Target, a DNA-binding response regulator from Burkholderia (possibly one domain of it): MHSLILIADDAPERSSTLDTCLTRHGFRTFQTNTAEAVLATQLNLKPDLVILDIRELRADTLEVLADLRRQSDTPIVVVSECDLDRERLRALHAGADDYLVRPFNPEVVVARLLAMLRRAGALAPERRLRVGSLEIDTESYMACVRTSSGEAPVSVTLVEFRLLAHMAKLPNRAFTRIELLNACMADVSASTRTVDSHMSRLRRKLMAAGVSGVLESVHGVGYRLRKPG

Starting minibinder, 83 residues: SREEEIEEVLEEFDIIFDRASKTYSKELRRKGGGSSLSPSDTELFMLMGIAEKIYDRIERGDATDDDLKEMRQVLKLLKEMIR

This is the structural model for those sequences.
């Protein structure tokens, strides 16, 4: 988990507990102010989420919030000491995705941030992906098949691995050849025929490992990894 | 090996990022939360942004040898900035 969280604070000491909690949960953090610097750091660092940690919503803070929303779709959480419905609505209307009031349980905050990052697609890929008996380790770049006698590796090329890993993030979803080309092949000479060539080789390797019916051609569309059952 | 080179770069990035973040945070505490953006702050954010972009490419497995060279150069500049 290497997501970058930008913490903008209008009083330098207030967010230190939150920063410590986020770091302990594996986030990278960068602390900035709620003035010019938050806009510059958002634009340059392109964080996965922005926390505006403020005591209360002032007009200048609302302007900054609107500017942040205008600059990107990055999730924005306002953390405040003010528990008034009017302030919550003002923040949400100006572009915040959530409004949290102190005091709070830091673990609840982390859970809400994870949910927002998941919806935004900003979480690091899971280290291990599984579709039926097929297991894909994104850290070691290895594919394995679980059998009754243990795990057996499947010898795949880098491109074959990337195709498997990409499709395994969304099992049962059909991917077009162009989607797969764009996501998994950086070679400028690659084409949709190249996708078909790799898939043919990959299918044979999976069948030889005893994994059938998982890699499917979707007629007129492309390919998918189908969960058994 | 290339795999060892990538690990060294990622480890150095983590160290430098943490130091840059803490150095800037310490400056915020000294100056107060309403401080204006300085030219050196702008340069810091730009270099950190370049490093983040290359970091993302490395994590996706898309980094080239030129990316690794550029990352090392950026980390050297960041290290000099944060003393």
């Amino acid at each position: 988990m290497h997501s970058l969280i930008l913490i903008a604070d209008d009083a330098p000491e207030r967010s230190s507990t939150l920063d410590t909690c986020l770091t302990r949960h594996g986030f990278r953090t960068f602390q900035t102010n709620t003035a010019e610097a938050v806009l510059a750091t958002q634009l340059n660092l392109k964080p996965d989420l922005v926390i505006l940690d403020i005591r209360e919503l002032r007009a200048d803070t609302l302007e900054v919030l609107a500017d942040l929303r205008r600059q990107s779709d990055t999730p924005i959480v306002v953390v405040s000491e003010c528990d008034l419905d009017r302030e919550r609505l003002r923040a949400l209307h100006a572009g915040a995705d959530d409004y949290l009031v102190r005091p709070f349980n830091p673990e609840v905050v982390v859970a809400r941030l994870l949910a927002m990052l998941r919806r935004a697609g900003a979480l690091a890929p899971e280290r291990r992906l599984r579709v039926g008996s097929l297991e894909i380790d994104t850290e070691s770049y290895m594919a394995c098949v679980r059998t009754s006698s243990g795990e057996a590796p499947v010898s795949v090329t880098l491109v074959e691995f990337r195709l498997l890993a990409h499709m395994a993030k969304l099992p049962n979803r059909a991917f077009t050849r162009i989607e797969l080309l764009n996501a998994c092949m950086a070679d400028v000479s690659a084409s949709t025929r190249t996708v078909d060539s790799h898939m043919s080789r990959l299918r044979r390797k999976l069948m030889a490992a005893g994994v059938s019916g998982v890699l499917e051609s979707v007629h007129g569309v492309g390919y998918r990894l189908r969960k058994p059952g | 090996s290339r795999e060892e080179e990538i690990e060294e770069v990622l480890e150095e990035f983590d160290i430098i990022f943490d130091r840059a973040s803490k150095t800037y945070s310490k400056e915020l505490r000294r100056k107060g939360g309403g401080s204006s953006l300085s030219p050196s702050d702008t340069e810091l954010f730009m270099l950190m942004g370049i490093a983040e972009k290359i970091y993302d490419r490395i994590e996706r497995g898309d980094a080239t040898d030129d990316d690794l060279k550029e990352m090392r150069q950026v980390l050297k500049l960041l290290k000099e900035m944060i003393r």

The target's site combines strand residues Leu4 and Arg28 through Thr32 with a helical face running from Glu36 to Leu45, bordered by loop residues such as His2, Lys46 and Asp48. The binder meets it with two helices and the loop between them. All structures and binding changes here are computed by a model, not measured. Mutations are always in the binder, and each variant is compared with the baseline, the best design so far.

Problem. Binder Phe17 packs on target Leu4, Ser21 touches Phe30 and hydrogen-bonds to Thr29's backbone, and Asp56 has no steady partner. What do F17W, S21G and D56R do?

Solution. Predicted binding is much stronger, and this variant becomes the baseline. In a shifted pose, Trp17 reaches target Leu45 as well as Leu4, while Arg56 forms a salt bridge with Asp48 and a hydrogen bond to Lys46's backbone. Gly21 only grazes Phe30. The larger ring and complementary charge plausibly outweigh the lost serine bond, though no mutation is tested alone.

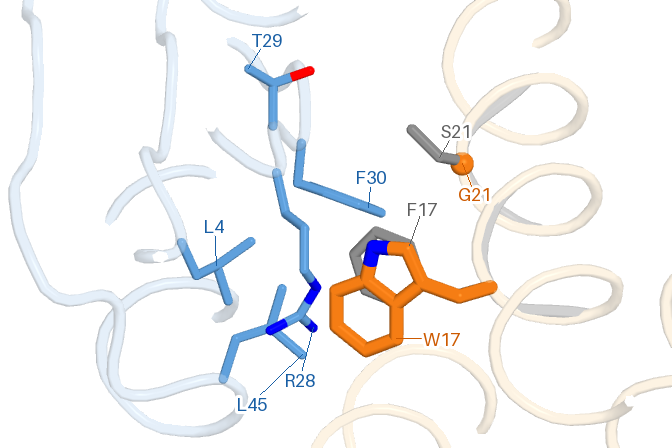
F17W and S21G near target Leu4, Phe30 and Leu45, with the old binder laid onto the new pose; old side chains are gray, new ones orange and target residues blue. Only one of the repeated predictions is pictured each time, with dashes for its possible hydrogen bonds; only those that persist from model to model count as bonds in the text.

Problem. Binder Tyr24, Phe45 and Met48 all lie against target Phe30, with Phe45 also covering Ala37, Ala40, Thr41 and Asn44. How do Y24N, F45H and M48V fare?

Solution. Binding is predicted to be far weaker, and the model finds no reliable pose. Smaller or more polar side chains probably dismantle the hydrophobic cover over Phe30.

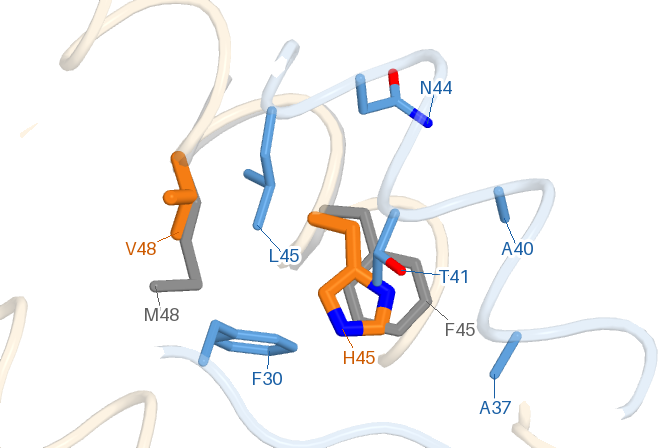
F45H and M48V, laid onto the baseline pose, near target Phe30, Ala40 and Thr41.

Problem. Binder Ser36 grazes target Glu36, Met46 grazes Asn44, and Arg56 engages Lys46 and Asp48. What follows from S36P, M46R and R56K?

Solution. Predicted binding weakens greatly. Pro36 and Arg46 remain marginal contacts. Lys56 keeps the Asp48 salt bridge but misses Lys46's backbone, and the shifted binder loses hydrogen bonds to Gln31 and Asn33. Arginine's branched tip may serve both partners better, although proline could also distort the loop.

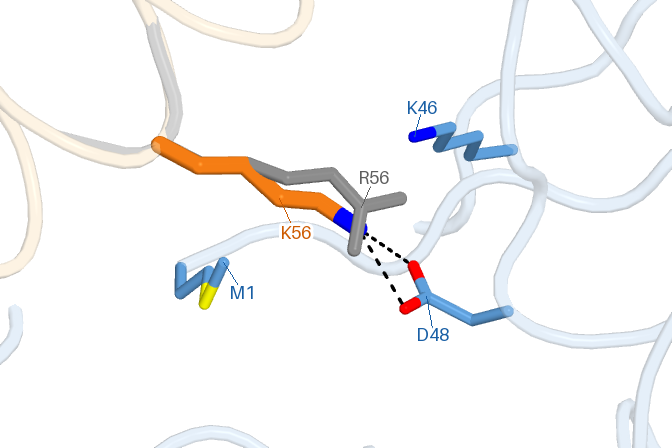
R56K near target Lys46 and Asp48, with the old binder laid onto the new pose.

Problem. Binder Trp17 rests on target Leu4 and Leu45, and Tyr24 on Phe30. What happens with W17E and Y24N?

Solution. The prediction is much weaker binding, with no convincing placement. Both rings give way to polar groups, and burying glutamate's charge against leucines is likely costly.

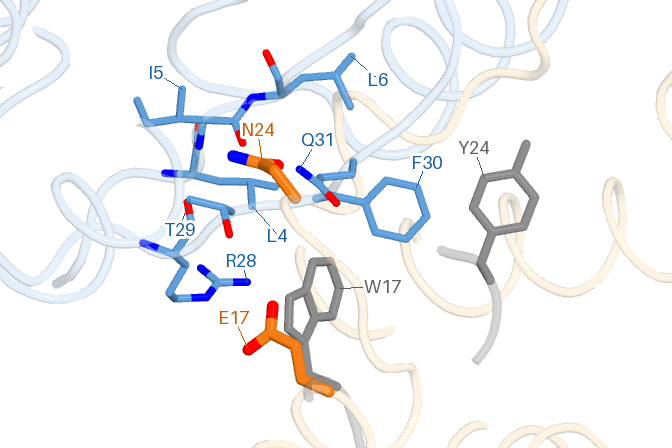
W17E and Y24N, laid onto the baseline pose, near target Leu4 and Phe30.

Problem. Binder Glu7 and Glu11 make no lasting contact, while Leu28 packs on target Thr32 and Asn33. What is the effect of E7D, E11D and L28G?

Solution. Predicted binding is weaker. The aspartates stay off the target, Gly28 barely reaches Asn33, and hydrogen bonds to Gln31 and Asn33 disappear as the pose moves. Lost leucine packing is a likely cause, and all three replacements also favor a helix less.

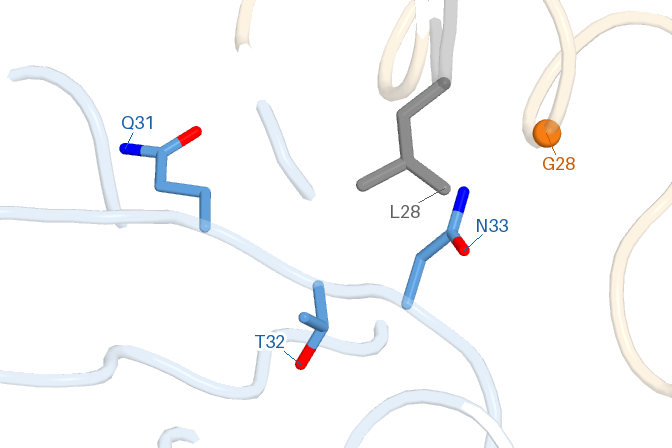
L28G beside target Gln31, Thr32 and Asn33.

Problem. Binder Tyr24 touches target Phe30, Glu52 packs on Leu4 and pairs with Arg28, and Glu59 brushes Met1 and His2. How does a variant with Y24N, E52V and E59T compare?

Solution. Its predicted binding is far weaker. Asn24 still touches Phe30 and bonds to Gln31's backbone, Thr59 packs on His2, and Val52 retains only Leu4. Binder Asp14 picks up Arg28 in the shifted pose, but the new contacts apparently cannot replace the ring and the original salt bridge.

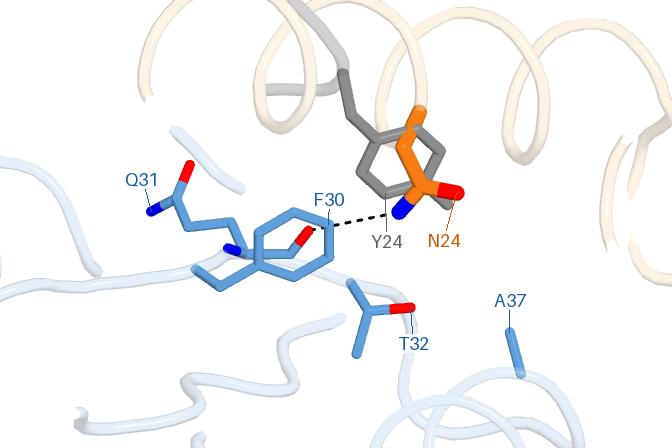
Y24N among target Phe30, Gln31, Thr32 and Ala37.

Problem. Binder Glu7 has no steady partner, and Tyr24 leans on target Phe30. What do E7N and Y24E change?

Solution. The model predicts much weaker binding. Asn7 makes no steady contact, Glu24 only skims Phe30 and its neighbors, and the displaced binder's Leu28 leaves Thr32. A carboxylate is probably a poor substitute for a ring on this nonpolar patch.

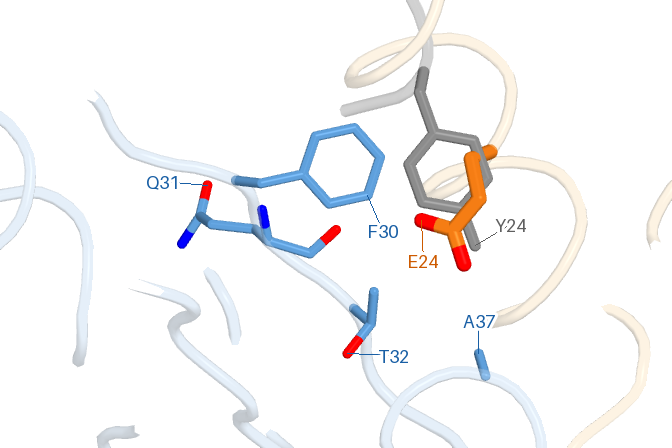
Y24E near target Phe30, Gln31, Thr32 and Ala37.

Problem. Binder Phe13 packs on target Arg28, and Tyr24 on Phe30. What comes of F13R and Y24W?

Solution. Predicted binding is much weaker, and the binder's position becomes uncertain. Arg13 would bring a positive charge toward Arg28, while tryptophan may be too bulky at 24. Either could be responsible.

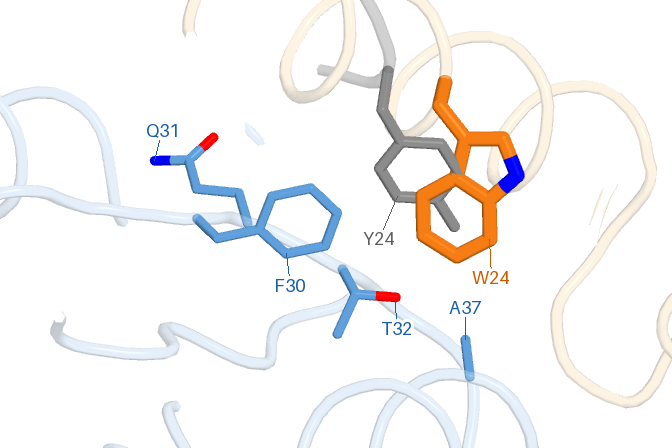
Y24W with target Phe30, Gln31, Thr32 and Ala37.

Problem. Binder Ile6 and Glu7 lack steady contacts, whereas Glu52 meets target Leu4 and Arg28. How do I6T, E7K and E52D affect binding?

Solution. It is predicted to be far weaker. Thr6 and Lys7 remain off the target. Asp52 preserves the salt bridge but no longer packs on Leu4, suggesting that glutamate's length matters alongside its charge. That small contact change may not explain the whole drop.

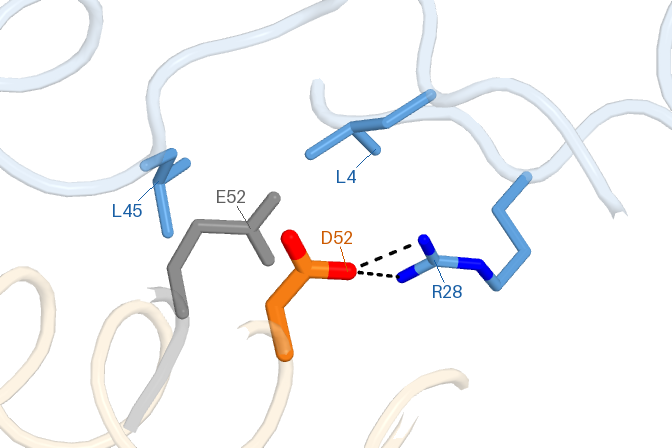
E52D near target Leu4, Arg28 and Leu45.

Problem. Binder Asp14 has no regular partner. Leu37, in the loop, packs on target Glu36 and Ala37 and bonds to Glu36 through its backbone. What do D14H and L37Y bring?

Solution. Much weaker binding is predicted, without a dependable pose. Tyrosine's rigid ring may fit poorly where leucine meets the target helix, though His14 could contribute.

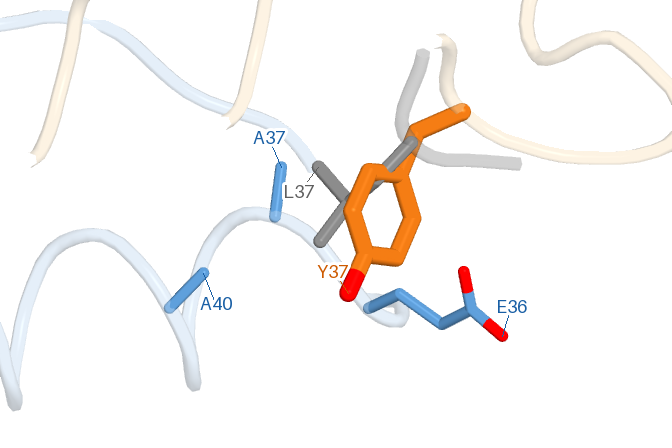
L37Y, laid onto the baseline pose, near target Glu36, Ala37 and Ala40.

Problem. Binder Leu10 and Glu11 have no steady contacts, and Gly21 just reaches target Phe30. What results from L10M, E11H and G21P?

Solution. Predicted binding is far weaker, and no trustworthy complex emerges. Proline lacks the backbone NH that a helix needs, so it may kink the stretch carrying binder Trp17 and Tyr24.

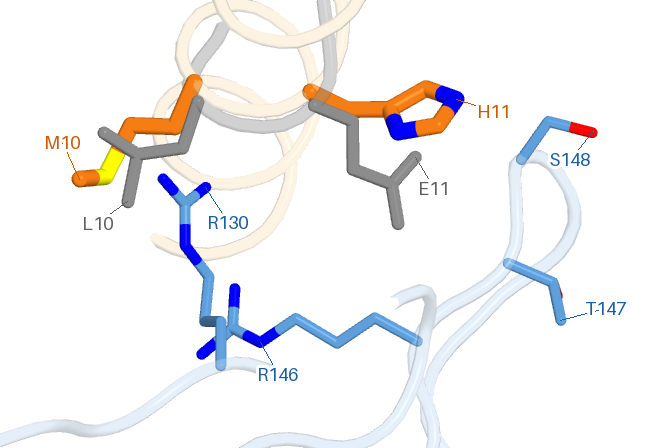
E11H and L10M, laid onto the baseline pose, near target Arg130, Arg146, Thr147 and Ser148.

Problem. Binder Glu7 and Asp14 hold no target residue steadily, while Arg29 forms a salt bridge with target Glu13. How do E7Q, D14Q and R29D perform?

Solution. The variant is expected to bind much more weakly, and its pose is unresolved. Charge reversal at 29 plausibly turns attraction to Glu13 into repulsion, though the glutamines' share is unknown.

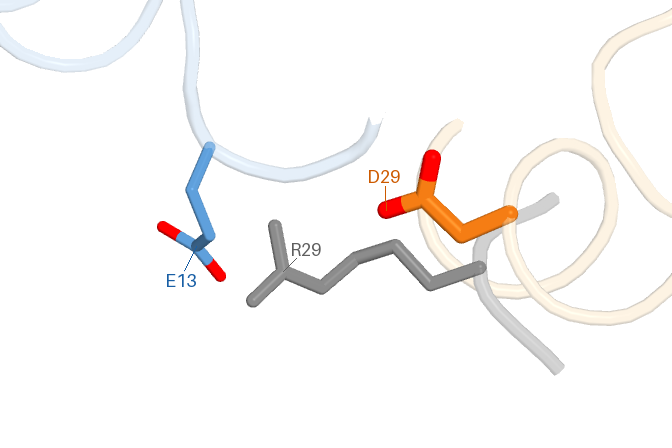
R29D, laid onto the baseline pose, with target Glu13.

Problem. Binder Leu37 sits on target Glu36 and Ala37, and Glu52 on Leu4 and Arg28. What is the outcome of L37F and E52W?

Solution. Predicted binding weakens sharply. Phe37 scarcely touches Glu36, and Trp52 packs on Leu4 and Arg28 but cannot form a salt bridge. The pose shifts and gains polar contacts elsewhere, yet added bulk seems a poor trade for the original fit and charge.

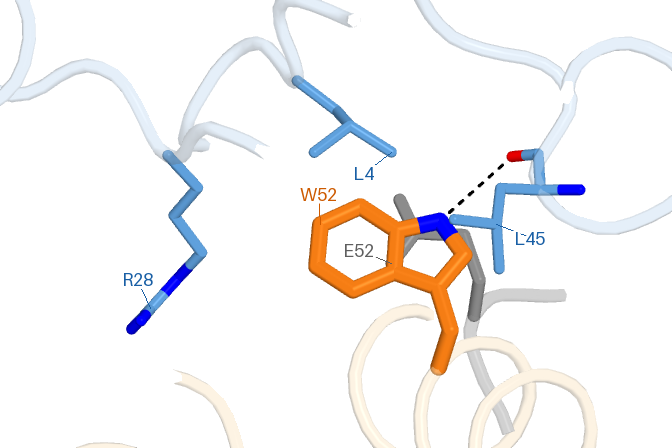
E52W near target Leu4, Arg28 and Leu45.

Problem. Binder Glu11 makes no lasting contact, and Phe13 lies against target Arg28. Where do E11T and F13L lead?

Solution. They give far weaker predicted binding and no credible pose. An aromatic face can attract arginine's positive charge in a way leucine cannot, which would also fit the earlier F13R result. Threonine may additionally weaken the helix.

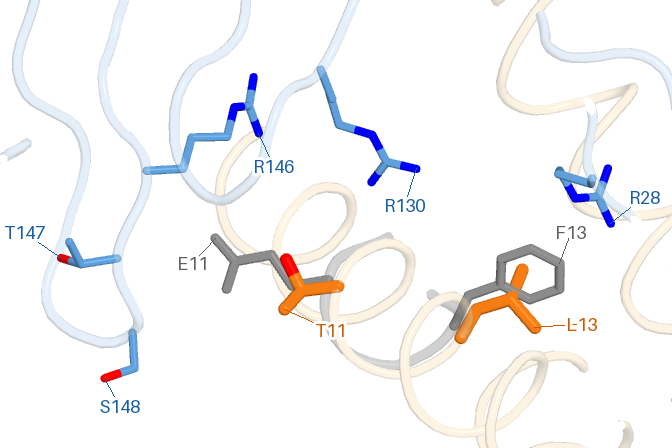
E11T and F13L, laid onto the baseline pose, near target Arg28 and Arg146.

Problem. Binder Leu10 has no steady partner, Gly21 grazes target Phe30, and Leu37 contacts Glu36 and Ala37. What happens with L10D, G21M and L37R?

Solution. Binding comes out much weaker in the prediction, with no settled placement. Methionine may crowd Phe30, arginine brings charge to a packing position, and aspartate could destabilize the helix. These effects cannot be separated.

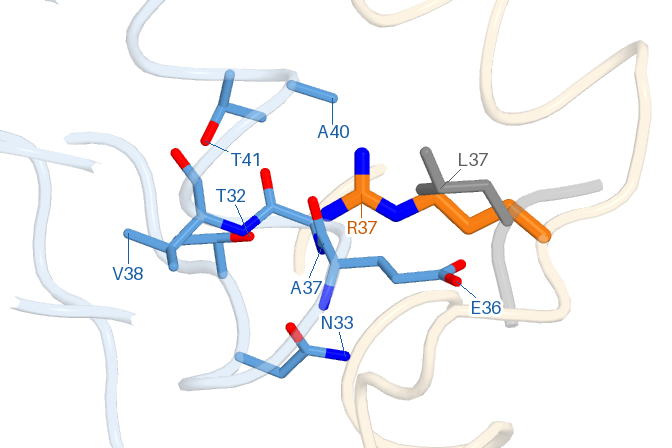
L37R, laid onto the baseline pose, near target Asn33, Glu36, Ala37 and Ala40.

Problem. Binder Glu7 and Glu11 lack regular partners, while Leu37 packs on target Glu36 and Ala37. What do E7V, E11Q and L37K do?

Solution. Predicted binding is weaker. None of the new residues holds a steady contact, so Lys37 gains no salt bridge with Glu36. In the shifted pose, binder Phe45 also leaves Phe30. As with the other replacements at 37, leucine's compact nonpolar shape seems to be missed.

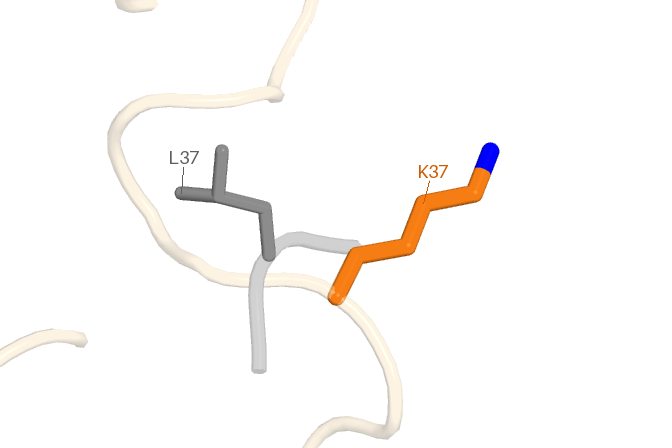
L37K, with the old binder laid onto the new pose and no target residue close enough to draw.

Problem. Binder Tyr24 packs on target Phe30, and Phe45 spans Phe30, Ala37, Ala40, Thr41 and Asn44. How do Y24F and F45L fare?

Solution. Predicted binding is stronger, and this variant becomes the baseline. Phe24 stays on Phe30, and binder Leu45 keeps its predecessor's partners except Ala37. As the pose shifts, binder Leu28 takes up Ala37, Arg60 reaches Met1, and Ser25 bonds to Gln31's backbone, while the Asn33 hydrogen bond is lost. Trimming both side chains while keeping them hydrophobic may seat the helices better, though neither mutation can take sole credit.

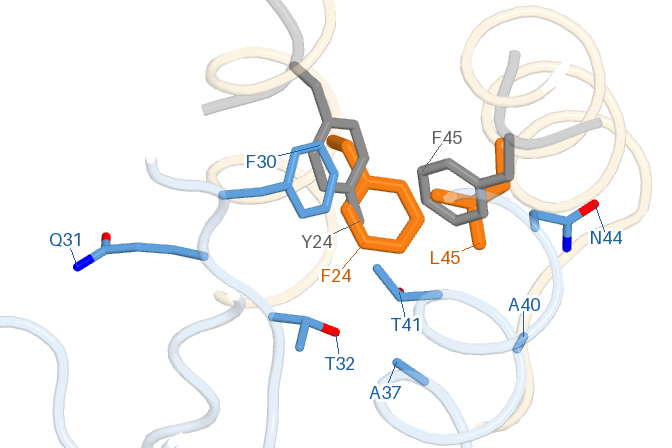
F45L and Y24F near target Phe30, Ala37, Ala40, Thr41 and Asn44.

The best design overall carries F17W, S21G, Y24F, F45L and D56R. Its modelled interface is confident, and its predicted binding is much stronger than that of the start.

Final sequence: SREEEIEEVLEEFDIIWDRAGKTFSKELRRKGGGSSLSPSDTELLMLMGIAEKIYRRIERGDATDDDLKEMRQVLKLLKEMIR

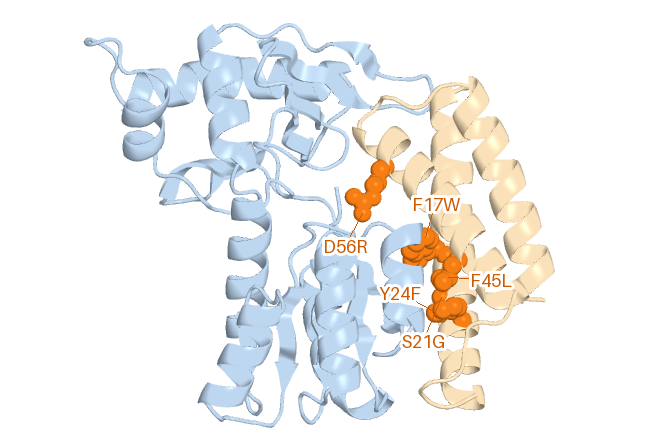
The final complex, with the target pale blue, the binder pale orange and side chains that differ from the start shown as orange spheres.

Since mutations came in groups, preferences at single positions are inferences. The predictions favor a hydrophobic center: binder Phe24, Leu45 and Met48 around target Phe30, with Trp17 extending across Leu4, Phe30 and Leu45. Nearby, they favor a tiny residue at binder position 21 and leucines at 28 and 37 to cover target Thr32 and Ala37.

At the edges, the predictions favor binder Phe13 against target Arg28, Glu52 reaching both Arg28 and Leu4, Arg56 engaging Asp48 and the Lys46 backbone, and Arg29 near Pro12 and Glu13. They argue against polar or charged groups in the center, proline within the first helix, bulky rings at 37 or 52, and charged replacements that keep a salt bridge but give up the residue's other contact.